How do you grip a surface where a few greasy side chains sit among a crowd of positive charges? That is the problem posed by this site on the ribonuclease P protein component from Pelomicrobium, where arginines and lysines surround two helix phenylalanines and a neighbouring beta strand.

The target: MTLTVRPHSLPKAARLRQPGEFRAVFESRRSFAGRYFQVFARRNGLGMARLGLVVSRKVAPRAVDRNYAKRIAREVFRQRRASLGAEDIVVRLKRAIPRAEGIAAQQELAALMERIAPCRAS

The starting binder, a nanobody: QVQLVESGGGLVQAGGSLRLSCAASGFLSNLILMAWYRQAPGKEREWVAAIFADSGSTRYADSVKGRFTISRDNAKNTVYLQMNSLKPEDTAVYYCNVLTMAGSDDVEEYWGQGTQVTVSA

Computed backbone of the complex, before any changes:
Amino acid sequence: MTLTVRPHSLPKAARLRQPGEFRAVFESRRSFAGRYFQVFARRNGLGMARLGLVVSRKVAPRAVDRNYAKRIAREVFRQRRASLGAEDIVVRLKRAIPRAEGIAAQQELAALMERIAPCRAS
Amino acid sequence: QVQLVESGGGLVQAGGSLRLSCAASGFLSNLILMAWYRQAPGKEREWVAAIFADSGSTRYADSVKGRFTISRDNAKNTVYLQMNSLKPEDTAVYYCNVLTMAGSDDVEEYWGQGTQVTVSA
């Protein structure tokens, strides 16, 4: 049993950290949107999935709301990392997520990632 | 803090031209992109064009390709949208959008207040 939980924070290798990495994802034109999130994706050639987050103060003025949205995005990504494959993923928050709507937001993001990662790339 | 101010909107007849400007106050380190969006009455805000900071490459929505040109003046922290061959369906509030890196894995997103473009038939 591990008690030292980095609260599902991602290692640096699984994060997008440079402007050019975000540009590459945005240039791919692969995106899907729901009520809370828009997700962009690009194949990377690294053999692993990576995550970038866009959670603006305009969308979520309070830090607690931004952190909540980030936690949701990181947790859904962590659960799906293996199935996503070699994809760079950017998750952009479209609106703040009330706590009462957290499960719906998680389900939405999981569905968006499934549409991006699938499946049958021939 | 970054503030974005759009200008250059107005009323123009179909077939005419306008040039929008967006001036960013403050900074431009670690800029990812500058972009234009628009929102027509009763419709969702839609992306129009983007220019990427590291490459200078540009991208356009299909509805404006060939008619609109995005460009950037790095010295003035300003992005432009040259809109030619305007159509009534281009009528919208046009918004400036900027993405920057703010820390190791954080992206900051900024929006302007918008400038109205009205294209009469």

Every structure and binding effect here, however plausible, is computed rather than measured. Residues are numbered sequentially along each chain, without an antibody scheme.

At the outset, the binder's CDR1 and CDR2 loops meet the target helix bearing Phe22 and Phe26, while CDR3 reaches the strand around target Val54. Each variant is built from, and compared with, the best design so far: the incumbent.

Would swapping the starting design for the S55T and V107A variant improve predicted binding?

Result: Yes, a large improvement, and this becomes the incumbent. In CDR2, Thr55 rests against target Arg23 as serine did. In CDR3, Ala107 keeps valine's contacts with target Phe22 and Val54 and adds backbone hydrogen bonds to target Leu53 and Val55. Binder Glu109 also pairs with that Val55 backbone. The smaller side chain may let the loop settle against the strand, though the two edits are not tested separately.

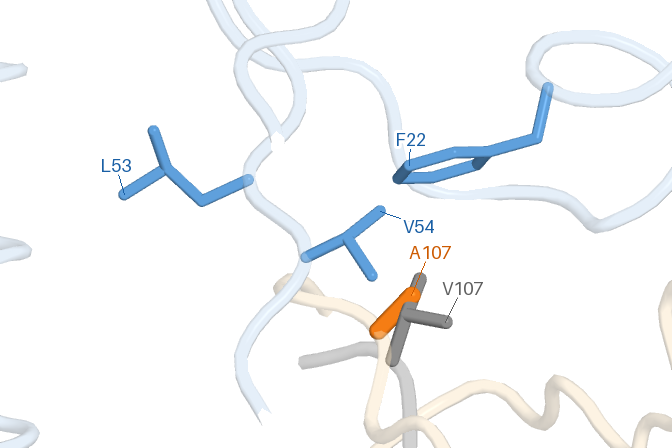
V107A beside target Phe22, Leu53 and Val54, with the old side chain gray, the new one orange and target residues blue. Only one of the repeated predictions is pictured each time, with dashes for its possible hydrogen bonds; the text counts only contacts that most of the models share.

Predicted gain, loss or no change from I32F?

Result: A large loss. The CDR1 phenylalanine touches target Pro19 and Phe22, as isoleucine did. Elsewhere, binder Ser57 loses its hydrogen bond to target Glu27, and binder Leu99 leaves target Val54. Perhaps the bulkier ring nudges the binder out of position.

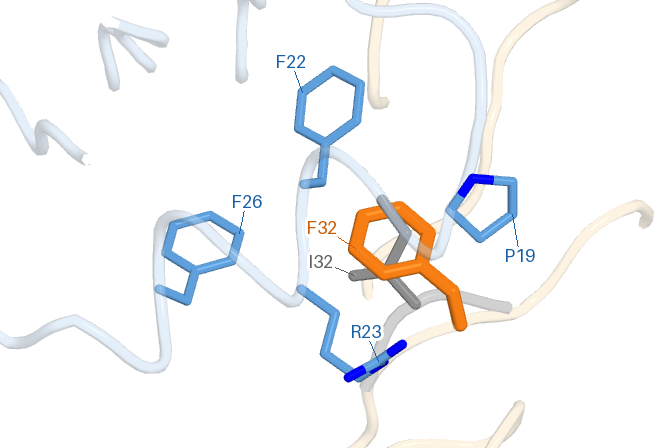
I32F with target Pro19, Phe22, Arg23 and Phe26.

With S104D and D105G, is the binder predicted to become less sticky?

Result: No, stickier, and both CDR3 edits carry forward. Gly105 gives up aspartate's salt bridge to target Arg15, but binder Asp106 picks up that partner, and Asp104 makes a backbone hydrogen bond to it where serine only grazed target Arg17. Glycine's flexibility may help the neighbouring acids find their places.

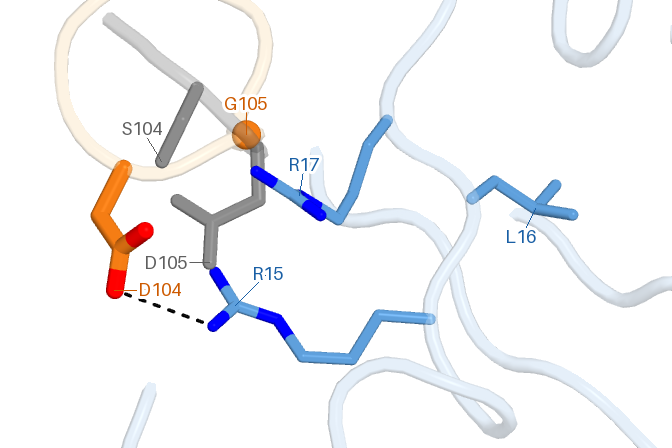
S104D and D105G near target Arg15, Leu16 and Arg17.

Would trading the incumbent for the A102S variant improve the modelled grip?

Result: No, it's a lateral move, and the incumbent stays. Neither alanine nor serine makes lasting contact from this CDR3 position, so the added hydroxyl seems to have nothing to hold.

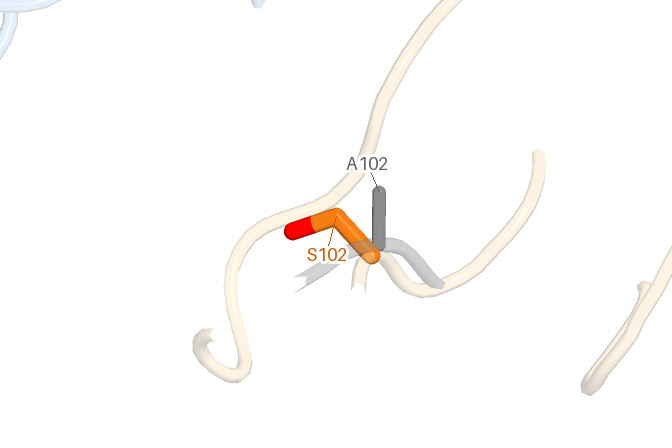
A102S, with no target residue close enough to draw.

Does M101L bring a computed gain, loss or no change?

Result: Essentially no change, so Met101 stays. Leucine covers the same target residues, Arg17, Pro19 and Phe22, and also reaches Gln18. Either hydrophobic side chain appears to suit this part of CDR3.

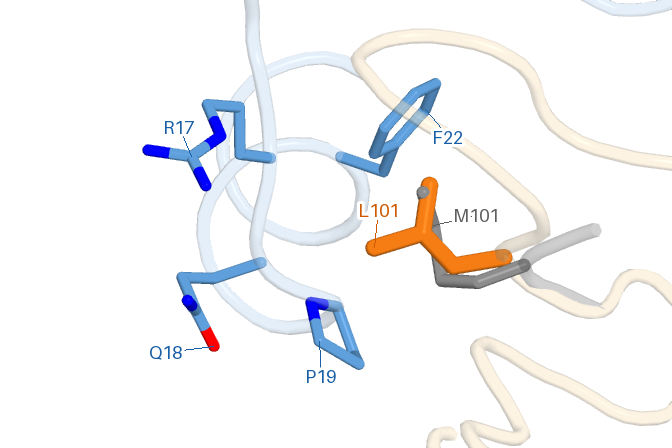
M101L against target Arg17, Gln18, Pro19 and Phe22.

Do L99M and E109D together loosen the predicted hold?

Result: No, it is about equally firm, and the pair is set aside. In CDR3, Met99 lies against target Phe26 and Val54, as leucine did. Asp109 retains glutamate's salt bridge to target Arg92 but loses the backbone hydrogen bonds to target Val55 and Ser56, while binder Asn97 gains a hydrogen bond to that arginine. The tie could hide opposing effects.

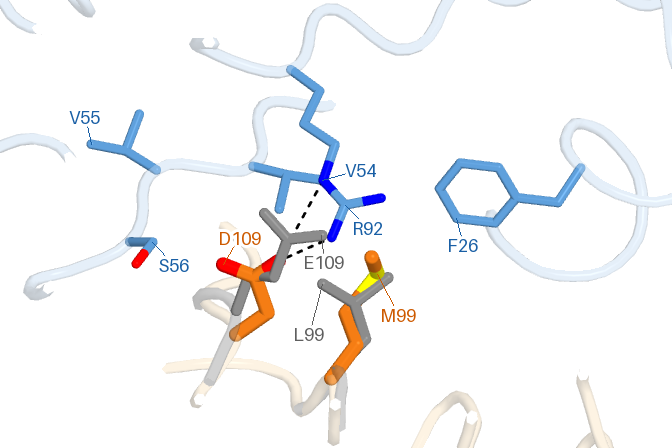
L99M and E109D with target Phe26, Val54, Val55, Ser56 and Arg92.

Would the D54S and G105D variant be expected to outdo the incumbent?

Result: No, it's a sideways step, and neither edit is kept. In CDR2, Ser54 offers target Arg23 a hydrogen bond in place of a salt bridge. The restored Asp105 bridges to target Arg15, but binder Asp106 loses its own bridge there. The two acids seem to take turns with one partner.

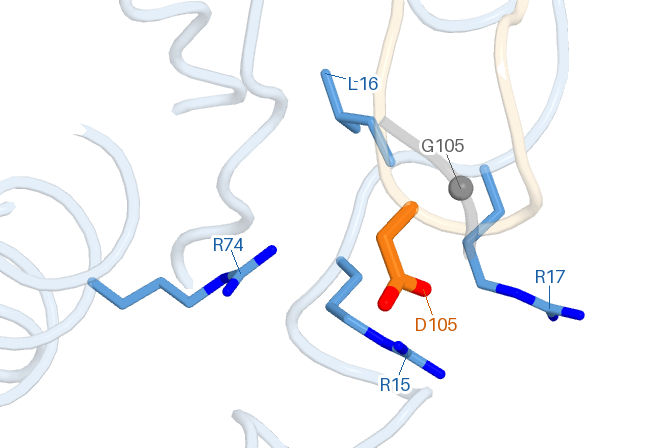
G105D near target Arg15, Leu16, Arg17 and Arg74.

Predicted gain, loss or no change from L99M alone?

Result: A gain, and Met99 joins the incumbent. Its target partners remain Phe26 and Val54, so the contacts don't explain the difference, though flexible methionine may fit them more snugly. This suggests that E109D cancelled the benefit earlier.

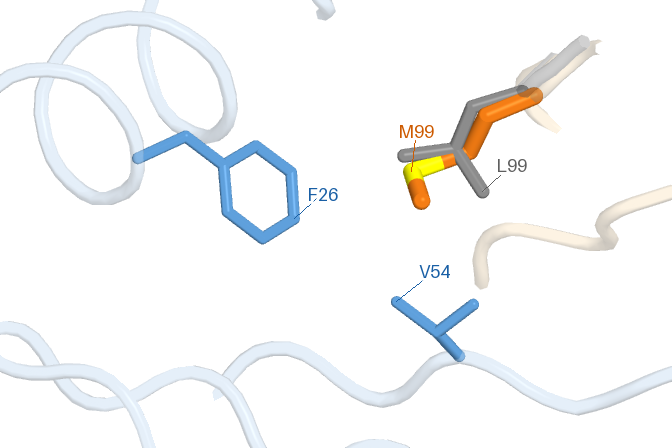
L99M against target Phe26 and Val54.

With D106G and E108D, does the modelled binder become less sticky?

Result: Yes, less sticky, and the incumbent stands. In CDR3, Asp106 forms salt bridges with target Arg15 and Lys70, which glycine cannot do. Shortening Glu108 keeps its charge but loses its bridge to target Arg57. Binder Glu109 also drops its backbone bonds to target Val55 and Ser56. Either edit, or both, could be responsible.

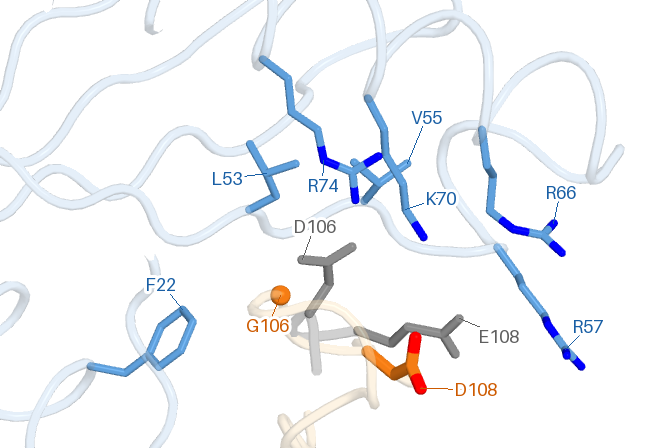
D106G and E108D among target residues including Leu53, Arg57 and Lys70.

Would switching to the M101G variant improve predicted binding?

Result: No, a setback, so methionine stays. Without a side chain, the position no longer holds target Arg17, Pro19 or Phe22. Since leucine serves about as well as methionine, hydrophobic coverage is probably what matters.

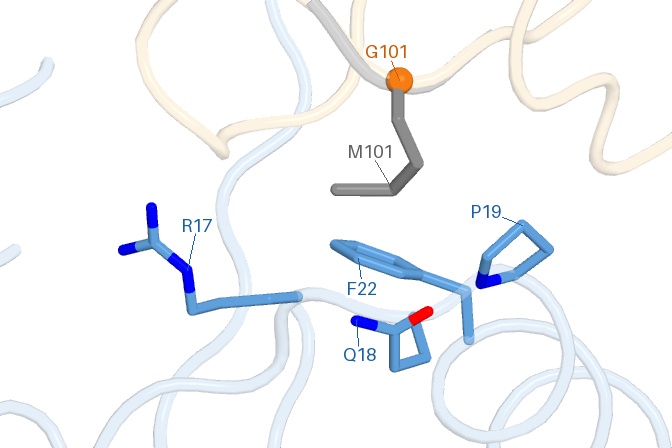
M101G beside target Arg17, Gln18, Pro19 and Phe22.

Is the computed effect of M101R with E108D a gain, a loss or no change?

Result: A large loss, and both are dropped. Arg101 hydrogen-bonds to the backbone of target Arg17 but gives up methionine's contact with target Phe22, and it brings positive charge to an already positive surface. Asp108 again misses target Arg57, and binder Asp104 and Asp106 lose bridges to target Lys70 and Arg15, respectively. Repulsion and shorter reach may both contribute.

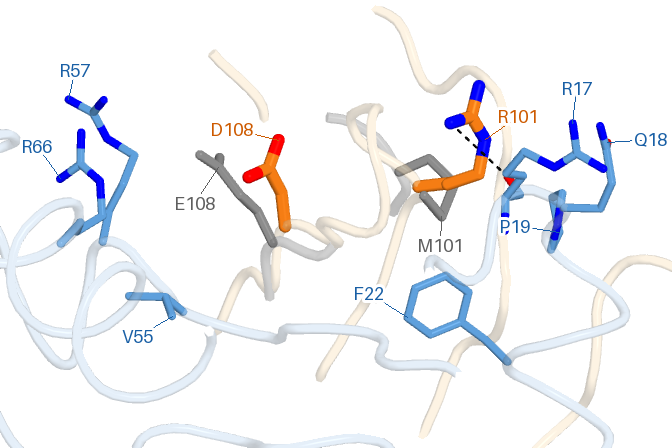
M101R and E108D with target residues including Arg17, Pro19, Phe22 and Arg57.

Are D104E and G105F expected to make the binder less sticky?

Result: No, about equally sticky, and the incumbent remains. Glu104 exchanges aspartate's links to target Arg15 and Lys70 for a salt bridge with target Arg17. Phe105 leans on target Lys12, Arg15 and Arg17, where glycine hardly made contact. This stretch appears to tolerate several arrangements.

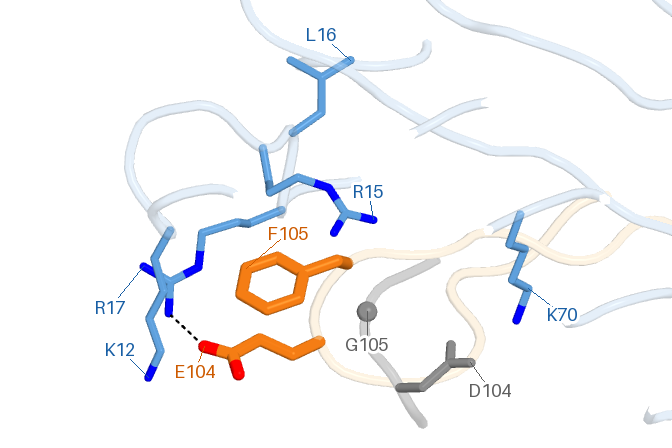
D104E and G105F near target Lys12, Arg15, Arg17 and Lys70.

Would replacing the incumbent with the D54Y and A107N variant strengthen the predicted hold?

Result: No, a severe setback. Tyr54 only brushes target Arg23, forfeiting aspartate's salt bridge. Asn107 hydrogen-bonds to the backbone of target Leu53 but loses alanine's pairing with target Val55, and binder Asp104 and Asp106 shed salt bridges too. A larger, polar residue may sit badly between loop and strand, though the blame cannot be divided.

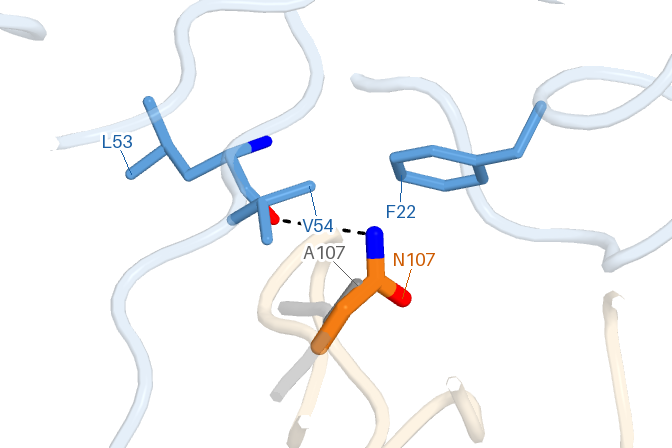
A107N beside target Phe22, Leu53 and Val54.

Predicted gain, loss or no change from A107M?

Result: A large loss. Met107 keeps alanine's contacts, backbone bonds included, and even adds target Phe26, so missing contacts are not the explanation. Crowding is a reasonable guess, and this lone edit supports a preference for a small residue here.

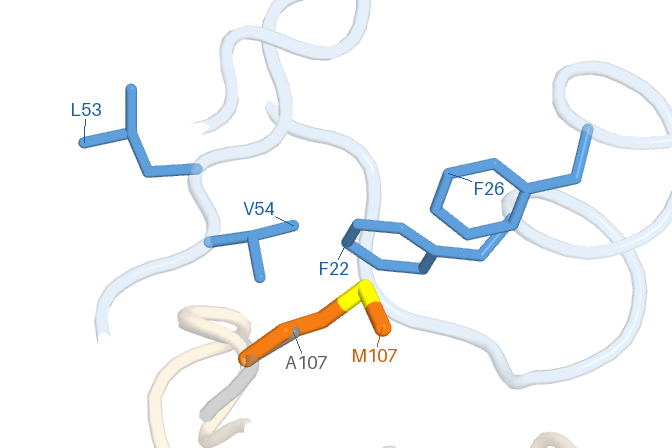
A107M against target Phe22, Phe26, Leu53 and Val54.

With L33V and A107Y, does the modelled grip weaken?

Result: Yes, greatly, and the incumbent holds. In CDR1, the shorter Val33 loses leucine's contact with target Phe26. Tyr107 keeps the strand pairing and adds a hydrogen bond to the backbone of target Leu16, but CDR2 loses contacts with target Arg23 and Glu27. Making room for the ring may shift the binder, although L33V could share the cost.

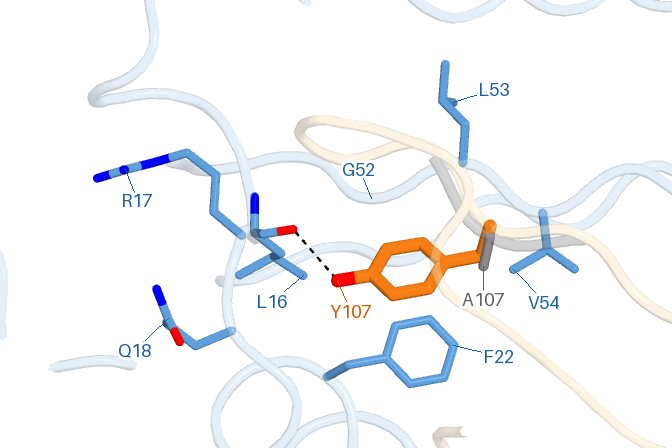
A107Y among target residues including Leu16, Phe22, Leu53 and Val54.

The best design overall carries S55T, L99M, S104D, D105G and V107A, and is predicted to bind far better than the start, with a confidently modelled interface.

Its sequence: QVQLVESGGGLVQAGGSLRLSCAASGFLSNLILMAWYRQAPGKEREWVAAIFADTGSTRYADSVKGRFTISRDNAKNTVYLQMNSLKPEDTAVYYCNVMTMAGDGDAEEYWGQGTQVTVSA

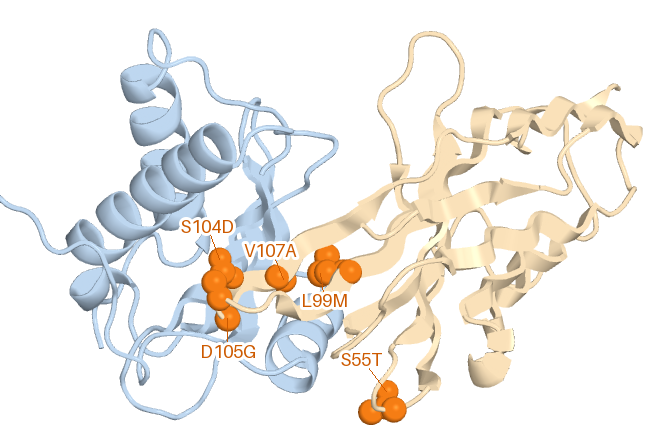
The final complex, with the target pale blue, the binder pale orange and side chains that differ from the start as orange spheres.

So what does this target want? The predictions favor a CDR3 that pairs backbone to backbone with target Leu53 and Val55, using a small alanine at binder position 107 and a glutamate at 109, which also bridges to target Arg92. They favor moderately sized hydrophobic side chains over target Pro19, Phe22, Phe26 and Val54: the binder's Ile32, Leu33, Met99, and methionine or leucine at 101.

Around that core, the favored design places acids within reach of positive partners: binder Asp54 at target Arg23, binder Asp104 and Asp106 at target Arg15 and Lys70, and binder Glu108 at target Arg57. Binder positions 102 and 105 look more forgiving.

The predictions argue against bulk at 107, phenylalanine at 32 and a missing side chain at 101. Less certainly, because these edits come only in pairs, they also discourage a positive charge at 101, removing the acid at 106, and shortening the binder's Leu33, Glu108 or Glu109.